The target is an SH3 domain-containing protein from Streptomyces.

Target sequence: MKFTKRISAVAATTALLAGLGGTVGATSASAAGPCDRPSVTNNSSAYGYFLGDYHLKTAPAAECGNVASVKKGAKFYVWCAVENYYGHVWVYGRLDGTNTKGWESGDNVSYESGSLKHC

Starting nanobody sequence: EVQLVESGGGLVQPGGSLRLSCAASGFSFILSGMSWVRQAPGKGLEWVATIRFLGDRTDYVDSVKGRFTISRDNAKKSLYLQMNSLRAEDTAVYYCAKPDKDRRFDESRGQGTLVTVSS

The two are predicted to dock like this:
């Protein structure tokens, strides 16, 4: 049986508010597609390690562009996380020992420690 | 490998309460949304409730709103369903589920726990 998570229900509410009155307090991203980039904030103290050889992505979905290759066991400092266009958890963060930042699937990271917050 | 083990089911009279538990292992629990799905005798799987990875947002099928509460304990890697005001139509096998990449639950769910609501 196929269950489809309603990603657009959250976005639909935000889109209605954004279309009228020029609200300044509307901070939710109106995701038009899987590669629209959410706002990010370094508001977590979390880190983890990559479970295999992957790519950090420009946006929170596998079909989006690549930022960098990463190797199994490399350390990743997690800044924040979202549920992406498809309802899957993706993390944004920085590759240890570099200034390289990007998105990775939560399924590809062994979460080790720290607080984790929504972007 | 993903492992999900449900418990807490049983026989209960209409109007009664049960609390279901799910122990999770084999993945980074905090990096995943979680759901309860159920299968009534002779029926297909029905989505019941979903909780975001941080526990800060929940959704329910209309038939259980106000009666069921989904919760999670990320430190214990556990998912819960508090079921109050149970009705005969709630009789089903209940499954803890982790969504796959297409948000289907049939590949990542446990063995289930039976809830029977009967006089």
């Amino acid at each position: 049986m196929k269950f489809t998570k309603r990603i657009s229900a959250v976005a639909a509410t935000t889109a209605l508010l954004a279309g009228l009155g020029g609200t300044v307090g509307a901070t939710s991203a109106s995701a038009a597609g899987p590669c629209d980039r959410p706002s990010v904030t370094n508001n977590s103290s979390a880190y983890g390690y990559f479970l295999g050889d992957y790519h950090l992505k420009t946006a929170p979905a596998a079909e989006c562009g690549n930022v960098a290759s990463v190797k199994k066991g490399a350390k990743f400092y997690v800044w924040c996380a979202v549920e992406n266009y498809y309802g899957h958890v993706w993390v944004y963060g920085r590759l240890d020992g570099t200034n390289t930042k990007g998105w990775e699937s939560g399924d590809n990271v062994s979460y080790e420690s720290g607080s984790l917050k929504h972007c | 490998e993903v492992q999900l083990v449900e418990s807490g089911g049983g026989l209960v009279q209409p109007g009664g309460s049960l609390r279901l538990s799910c122990a999770a292992s084999g993945f980074s629990f905090i990096l995943s949304g979680m759901s309860w799905v159920r299968q009534a005798p002779g029926k297909g799987l029905e989505w019941v409730a979903t909780i975001r990875f941080l526990g800060d947002r929940t959704d329910y099928v209309d038939s259980v709103k106000g009666r069921f509460t989904i919760s999670r304990d990320n430190a214990k890697k556990s998912l819960y369903l508090q079921m109050n005001s149970l009705r005969a139509e709630d009789t089903a096998v209940y499954y803890c589920a982790k969504p796959d990449k297409d948000r289907r639950f049939d590949e990542s769910r446990g063995q289930g726990t039976l809830v029977t609501v009967s006089s």

All structures here are generated by a model, and every effect on binding is predicted from them rather than measured.

Let's talk about changing the nanobody's phenylalanine 105 to tyrosine, numbering sequentially along each chain. It leaves predicted binding about the same. This CDR3 ring originally rests against target Phe3. With a hydroxyl added, the pose shifts and the ring only grazes target Ala9. The starting design remains the baseline, the best design so far, from which each mutant is made and against which it is judged.

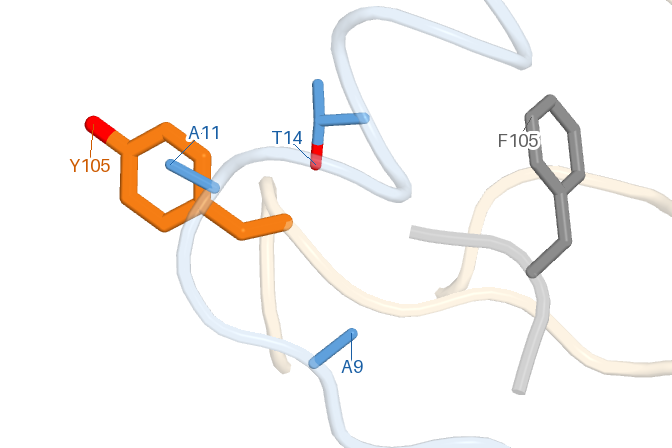
Phenylalanine 105 to tyrosine near target Ala9, Ala11 and Thr14, with the old binder laid onto the new pose, the old side chain gray, the new one orange and target residues blue. Dashes in these pictures mark polar contacts in a single prediction; some don't hold up in repeat predictions, and the text doesn't count them.

As a result of changing serine 32 to methionine, much of the predicted affinity is lost. The small CDR1 serine sits just within reach of target Val89, while the mutant has no reliable pose. A long side chain may not fit here, even with a hydrophobic neighbor available.

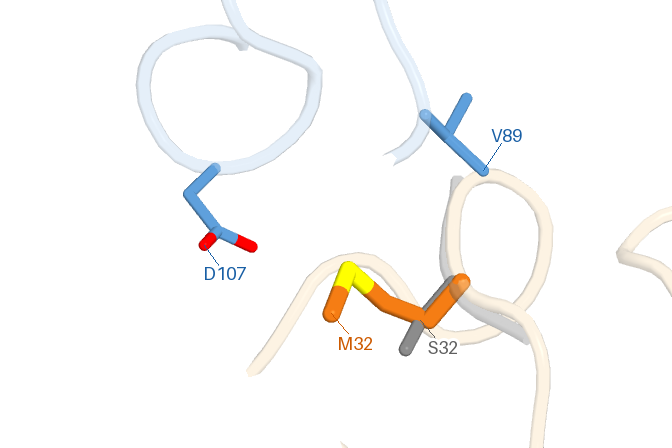
Serine 32 to methionine, laid onto the earlier pose, with target Val89 and Asp107.

Honestly, the lysine 98 to alanine mutant looks like a large step backward in the predictions. Lys98 in CDR3 forms a salt bridge with target Asp107. Alanine has neither the charge nor the reach to keep it, and no convincing complex emerges, suggesting that this charge pair anchors the nanobody.

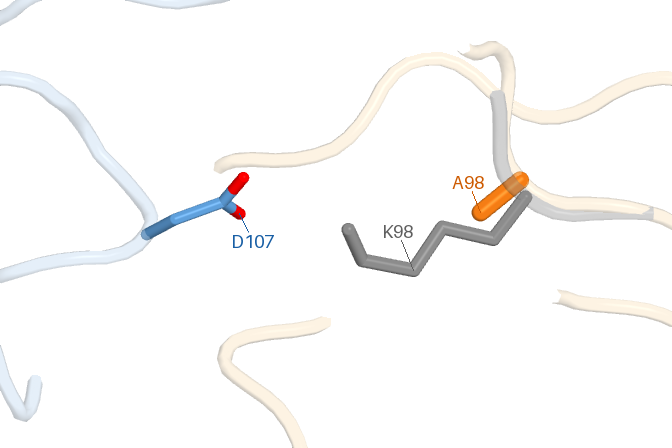
Lysine 98 to alanine, laid onto the earlier pose, with target Asp107.

Let's talk about phenylalanine 53 to glycine. It badly hurts predicted binding. The CDR2 ring nestles among target Ala81, Val82, Glu83, Val89, Leu116 and His118, and without it the nanobody cannot be placed with confidence. Glycine probably leaves this largely hydrophobic patch uncovered and may also loosen the loop.

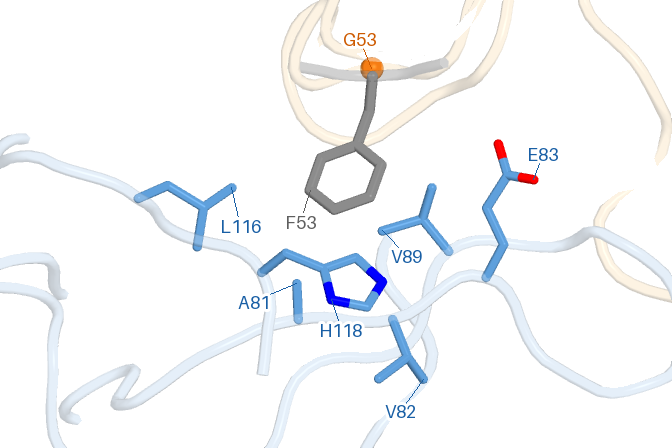
Phenylalanine 53 to glycine, laid onto the earlier pose, with target Ala81, Val82, Glu83, Val89, Leu116 and His118.

As a result of changing lysine 101 to threonine, predicted affinity is neither gained nor lost. The CDR3 lysine only brushes target His88, and threonine brushes both that residue and target Asp107. The pose shifts and binder Pro99 settles against target His88, but an added contact need not bring a net benefit. The baseline keeps lysine.

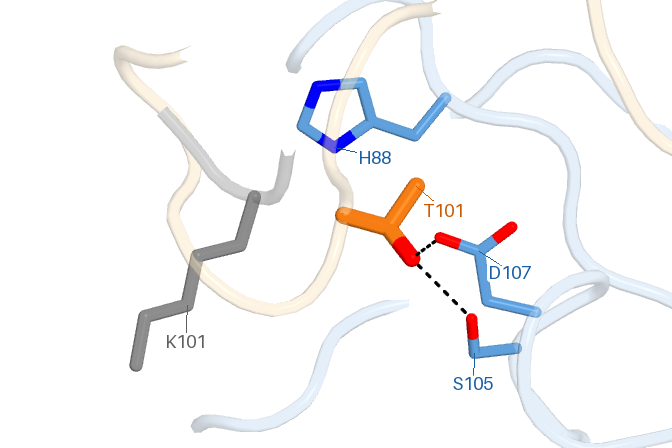
Lysine 101 to threonine, with target His88, Ser105 and Asp107.

Honestly, the isoleucine 30 to tyrosine mutant looks like a major setback for modelled binding. Ile30 in CDR1 lies against target Tyr111 and Leu116, whereas the mutant finds no dependable pose. The site seems to suit a compact aliphatic group better than a long ring with a polar tip.

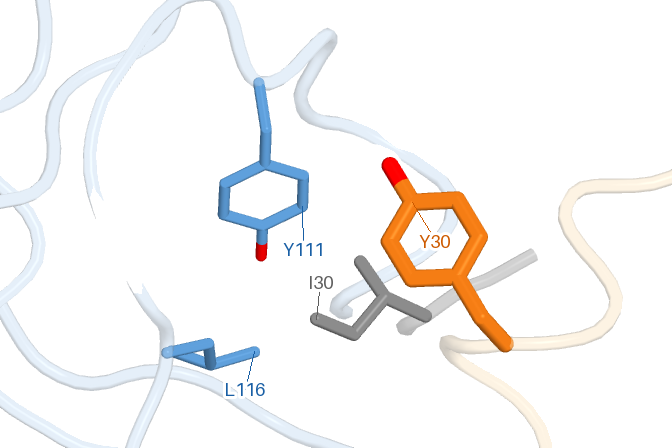
Isoleucine 30 to tyrosine, with target Tyr111 and Leu116.

Let's talk about arginine 52 to serine. It helps predicted binding. The CDR2 arginine leans on target Glu83 and hydrogen-bonds to target His118, while serine hardly reaches Glu83. In the shifted pose, however, binder Asp56 packs against and hydrogen-bonds to His118, and binder Pro99 meets target His88. Shrinking a side chain can apparently pay off by giving a neighbor access to the target. This mutant becomes the baseline.

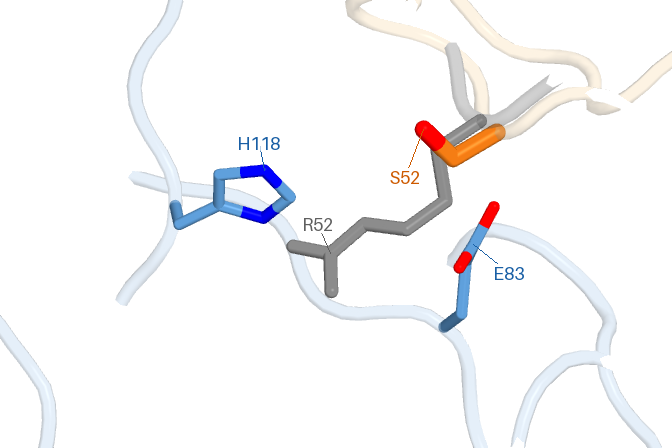
Arginine 52 to serine, with target Glu83 and His118.

As a result of changing leucine 54 to arginine, predicted affinity falls sharply. Leu54 in CDR2 rests on target Lys117 and His118, and the mutant yields no trustworthy placement. Bringing a longer, positively charged side chain up to that lysine plausibly causes repulsion as well as a poorer fit.

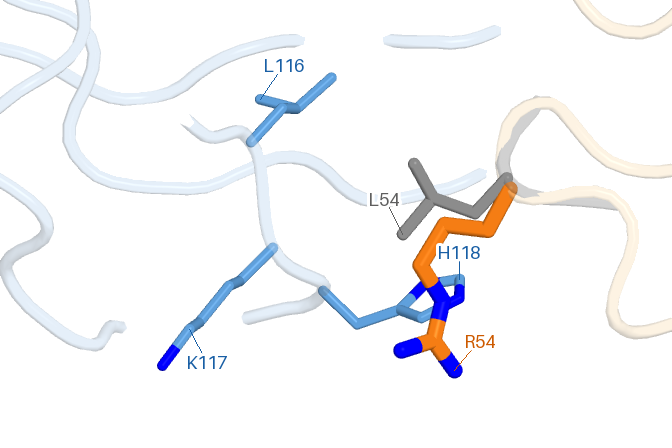
Leucine 54 to arginine, laid onto the earlier pose, with target Leu116, Lys117 and His118.

Honestly, the serine 52 to asparagine mutant looks like a step backward in predicted binding. Asparagine skims target Glu83, as serine does, and also target His118. The pose moves and binder Ser28 gains packing on target Tyr111, but the backbone of binder Phe53 loses a hydrogen bond to Glu83. Binder Asp56 and Pro99 also stop packing against target His118 and His88, respectively. Even modest bulk here seems to disturb the neighbors.

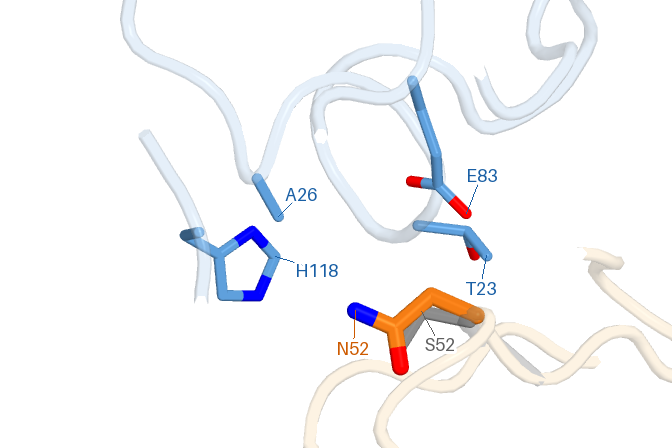
Serine 52 to asparagine, with the old binder laid onto the new pose, near target Thr23, Ala26, Glu83 and His118.

Let's talk about leucine 54 to isoleucine. It hurts predicted binding. Both isomers contact target Lys117 and His118, but the pose changes. Binder Ser28 gains packing on target Tyr111, while in CDR3, Pro99 loses its packing on target His88, and Arg103 on target Tyr86 and His88. Branching closer to the backbone may reposition the nanobody, so even a conservative substitution can have distant costs.

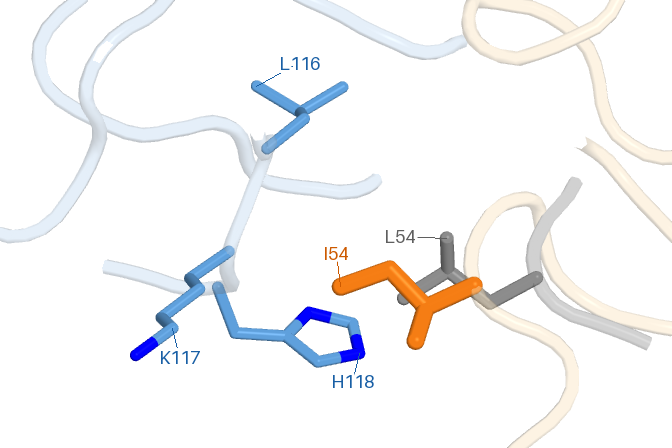
Leucine 54 to isoleucine, with target Leu116, Lys117 and His118.

As a result of changing the binder's glutamate 107 to phenylalanine, predicted affinity is gained. This CDR3 glutamate has no consistent partner, and the ring only grazes target Lys5, so direct contact explains little. The benefit may come from the shifted pose: binder Ser28 packs against target Tyr111, binder Leu54 reaches target Leu116, and the backbone of binder Lys101 hydrogen-bonds to target Asp107. Binder Arg103 gives up its packing on target Tyr86 and His88. Phe107 joins Ser52 in the baseline.

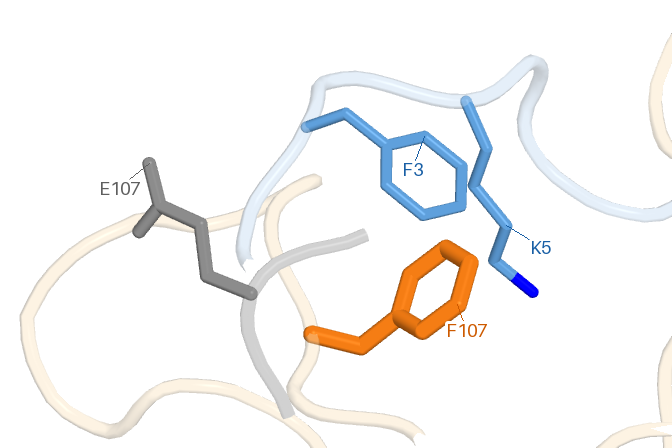
Glutamate 107 to phenylalanine, with the old binder laid onto the new pose, near target Phe3 and Lys5.

Honestly, the leucine 31 to phenylalanine mutant looks like an improvement in computed binding. Leu31 in CDR1 already contacts target Val91, Gly106, Val109 and Tyr111. Phenylalanine keeps these partners and extends to target Ser110 and Leu116. The broader ring probably fills this hydrophobic patch more completely, outweighing the loss of the hydrogen bond between the binder's Phe53 backbone and target Glu83. Phe31 is carried forward.

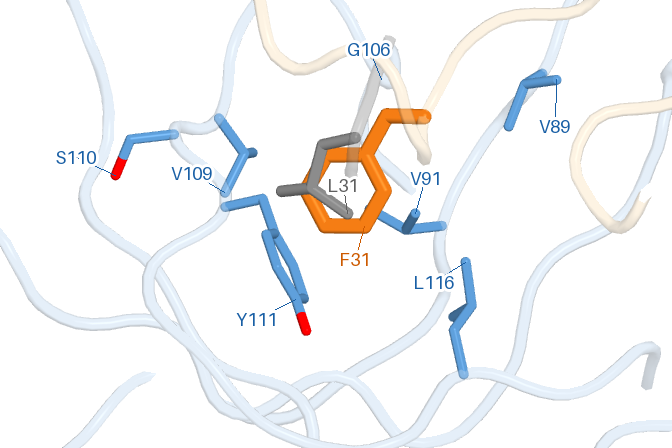
Leucine 31 to phenylalanine, with target Val89, Val91, Gly106, Val109, Ser110, Tyr111 and Leu116.

Let's talk about changing serine 52 back to arginine. It hurts predicted binding. Arginine presses on target Glu83, which serine scarcely touches, but binder Asp56 loses both its hydrogen bond and its packing with target His118. This reversal in a new background supports the idea that serine's value lies in leaving room for Asp56. Serine stays.

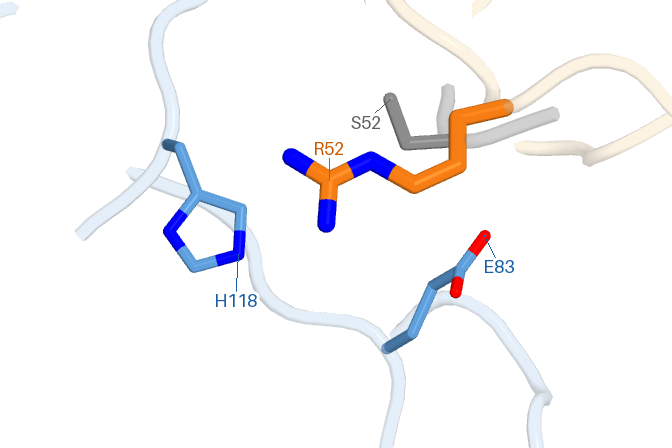
Serine 52 to arginine, with target Glu83 and His118.

As a result of changing arginine 104 to proline, expected affinity is essentially unchanged. The CDR3 arginine makes glancing contact with target His88. Proline instead sits against target Tyr86, and binder Asp106 gains a hydrogen bond to the backbone of target Ala9. The loop seems to tolerate a rigid, uncharged residue without profiting from it, and the baseline stands.

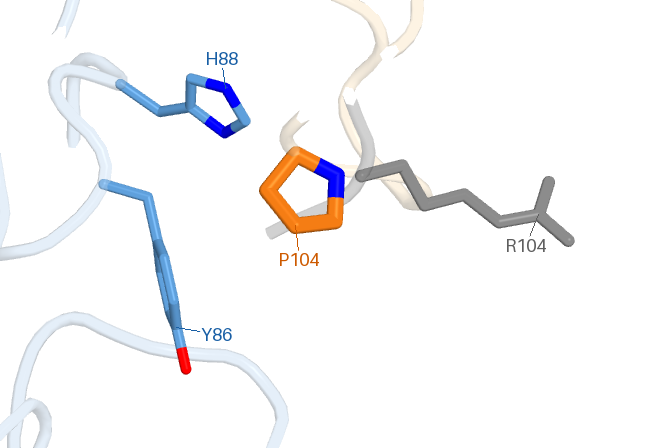
Arginine 104 to proline, with target Tyr86 and His88.

Honestly, the phenylalanine 105 to tyrosine mutant, made on the current baseline, looks like a wash in the predictions. Phe105 now lies against target Leu17, while tyrosine lightly touches target Thr14 and Leu17 in a shifted pose. The ring's partners vary between designs, which suggests that it has no specific pocket. Phenylalanine is retained.

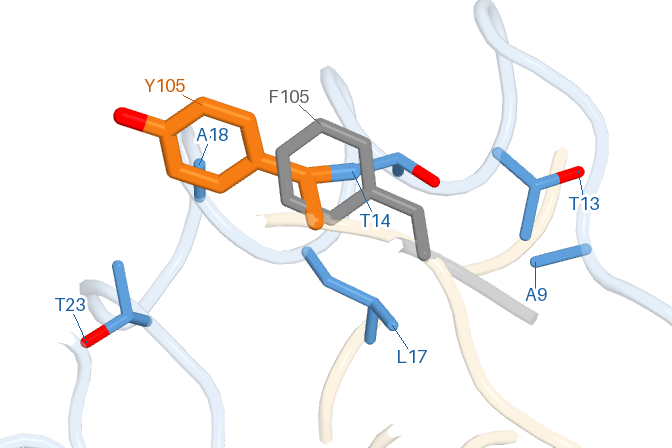
Phenylalanine 105 to tyrosine, with target Ala9, Thr13, Thr14, Leu17, Ala18 and Thr23.

Let's talk about serine 108 to tyrosine. It makes no real difference to predicted binding. The CDR3 serine skims target Thr4 and Lys5, whereas tyrosine packs against Thr4. Elsewhere, binder Val37 meets target Leu16, the backbone of binder Leu45 hydrogen-bonds to target Thr13, and binder Thr50 hydrogen-bonds to the backbone of target Gly19. It is unclear why these additions bring no gain, and the substitution is not kept.

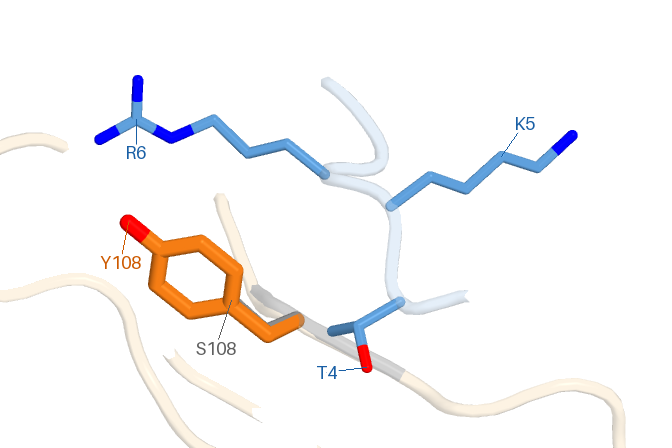
Serine 108 to tyrosine, with target Thr4, Lys5 and Arg6.

The best design overall combines arginine 52 to serine, glutamate 107 to phenylalanine and leucine 31 to phenylalanine. It is predicted to bind far better than the starting nanobody, and its interface is modelled with confidence.

Final sequence: EVQLVESGGGLVQPGGSLRLSCAASGFSFIFSGMSWVRQAPGKGLEWVATISFLGDRTDYVDSVKGRFTISRDNAKKSLYLQMNSLRAEDTAVYYCAKPDKDRRFDFSRGQGTLVTVSS

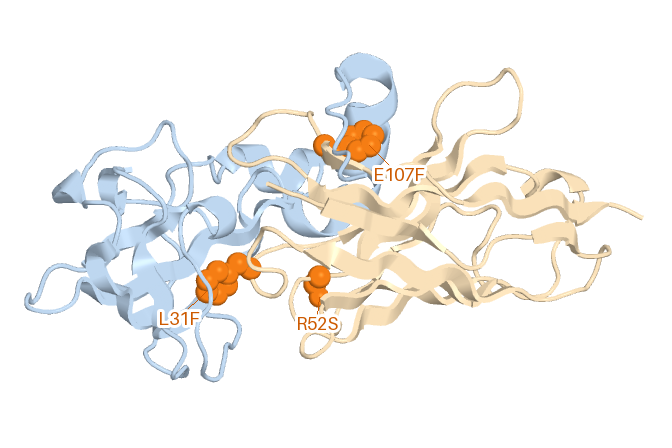
The whole final complex, with the target pale blue, the binder pale orange and the side chains that differ from the start as orange spheres.

Against this target, the predictions favor a binder that covers the hydrophobic surface around target Val89, Val91, Tyr111 and Leu116 with closely fitting side chains. In the nanobody, that means aromatic rings at Phe31 and Phe53, flanked by aliphatic Ile30 and Leu54. They also favor a positive charge at binder Lys98 to pair with target Asp107, and a small serine at binder position 52, which appears to let Asp56 engage target His118.

Phenylalanine is preferred over glutamate at binder position 107, where the final model shows packing and a backbone hydrogen bond with target Ile7. Contacts with that N-terminal stretch of the target vary between designs, so they are a less certain guide. The substitutions tried at binder positions 101, 104, 105 and 108 make little difference.

The predictions argue against stripping the binder's Phe53 or Lys98 side chains, adding bulk at positions 30, 32 or 52, and replacing Leu54 with a positively charged or differently branched residue.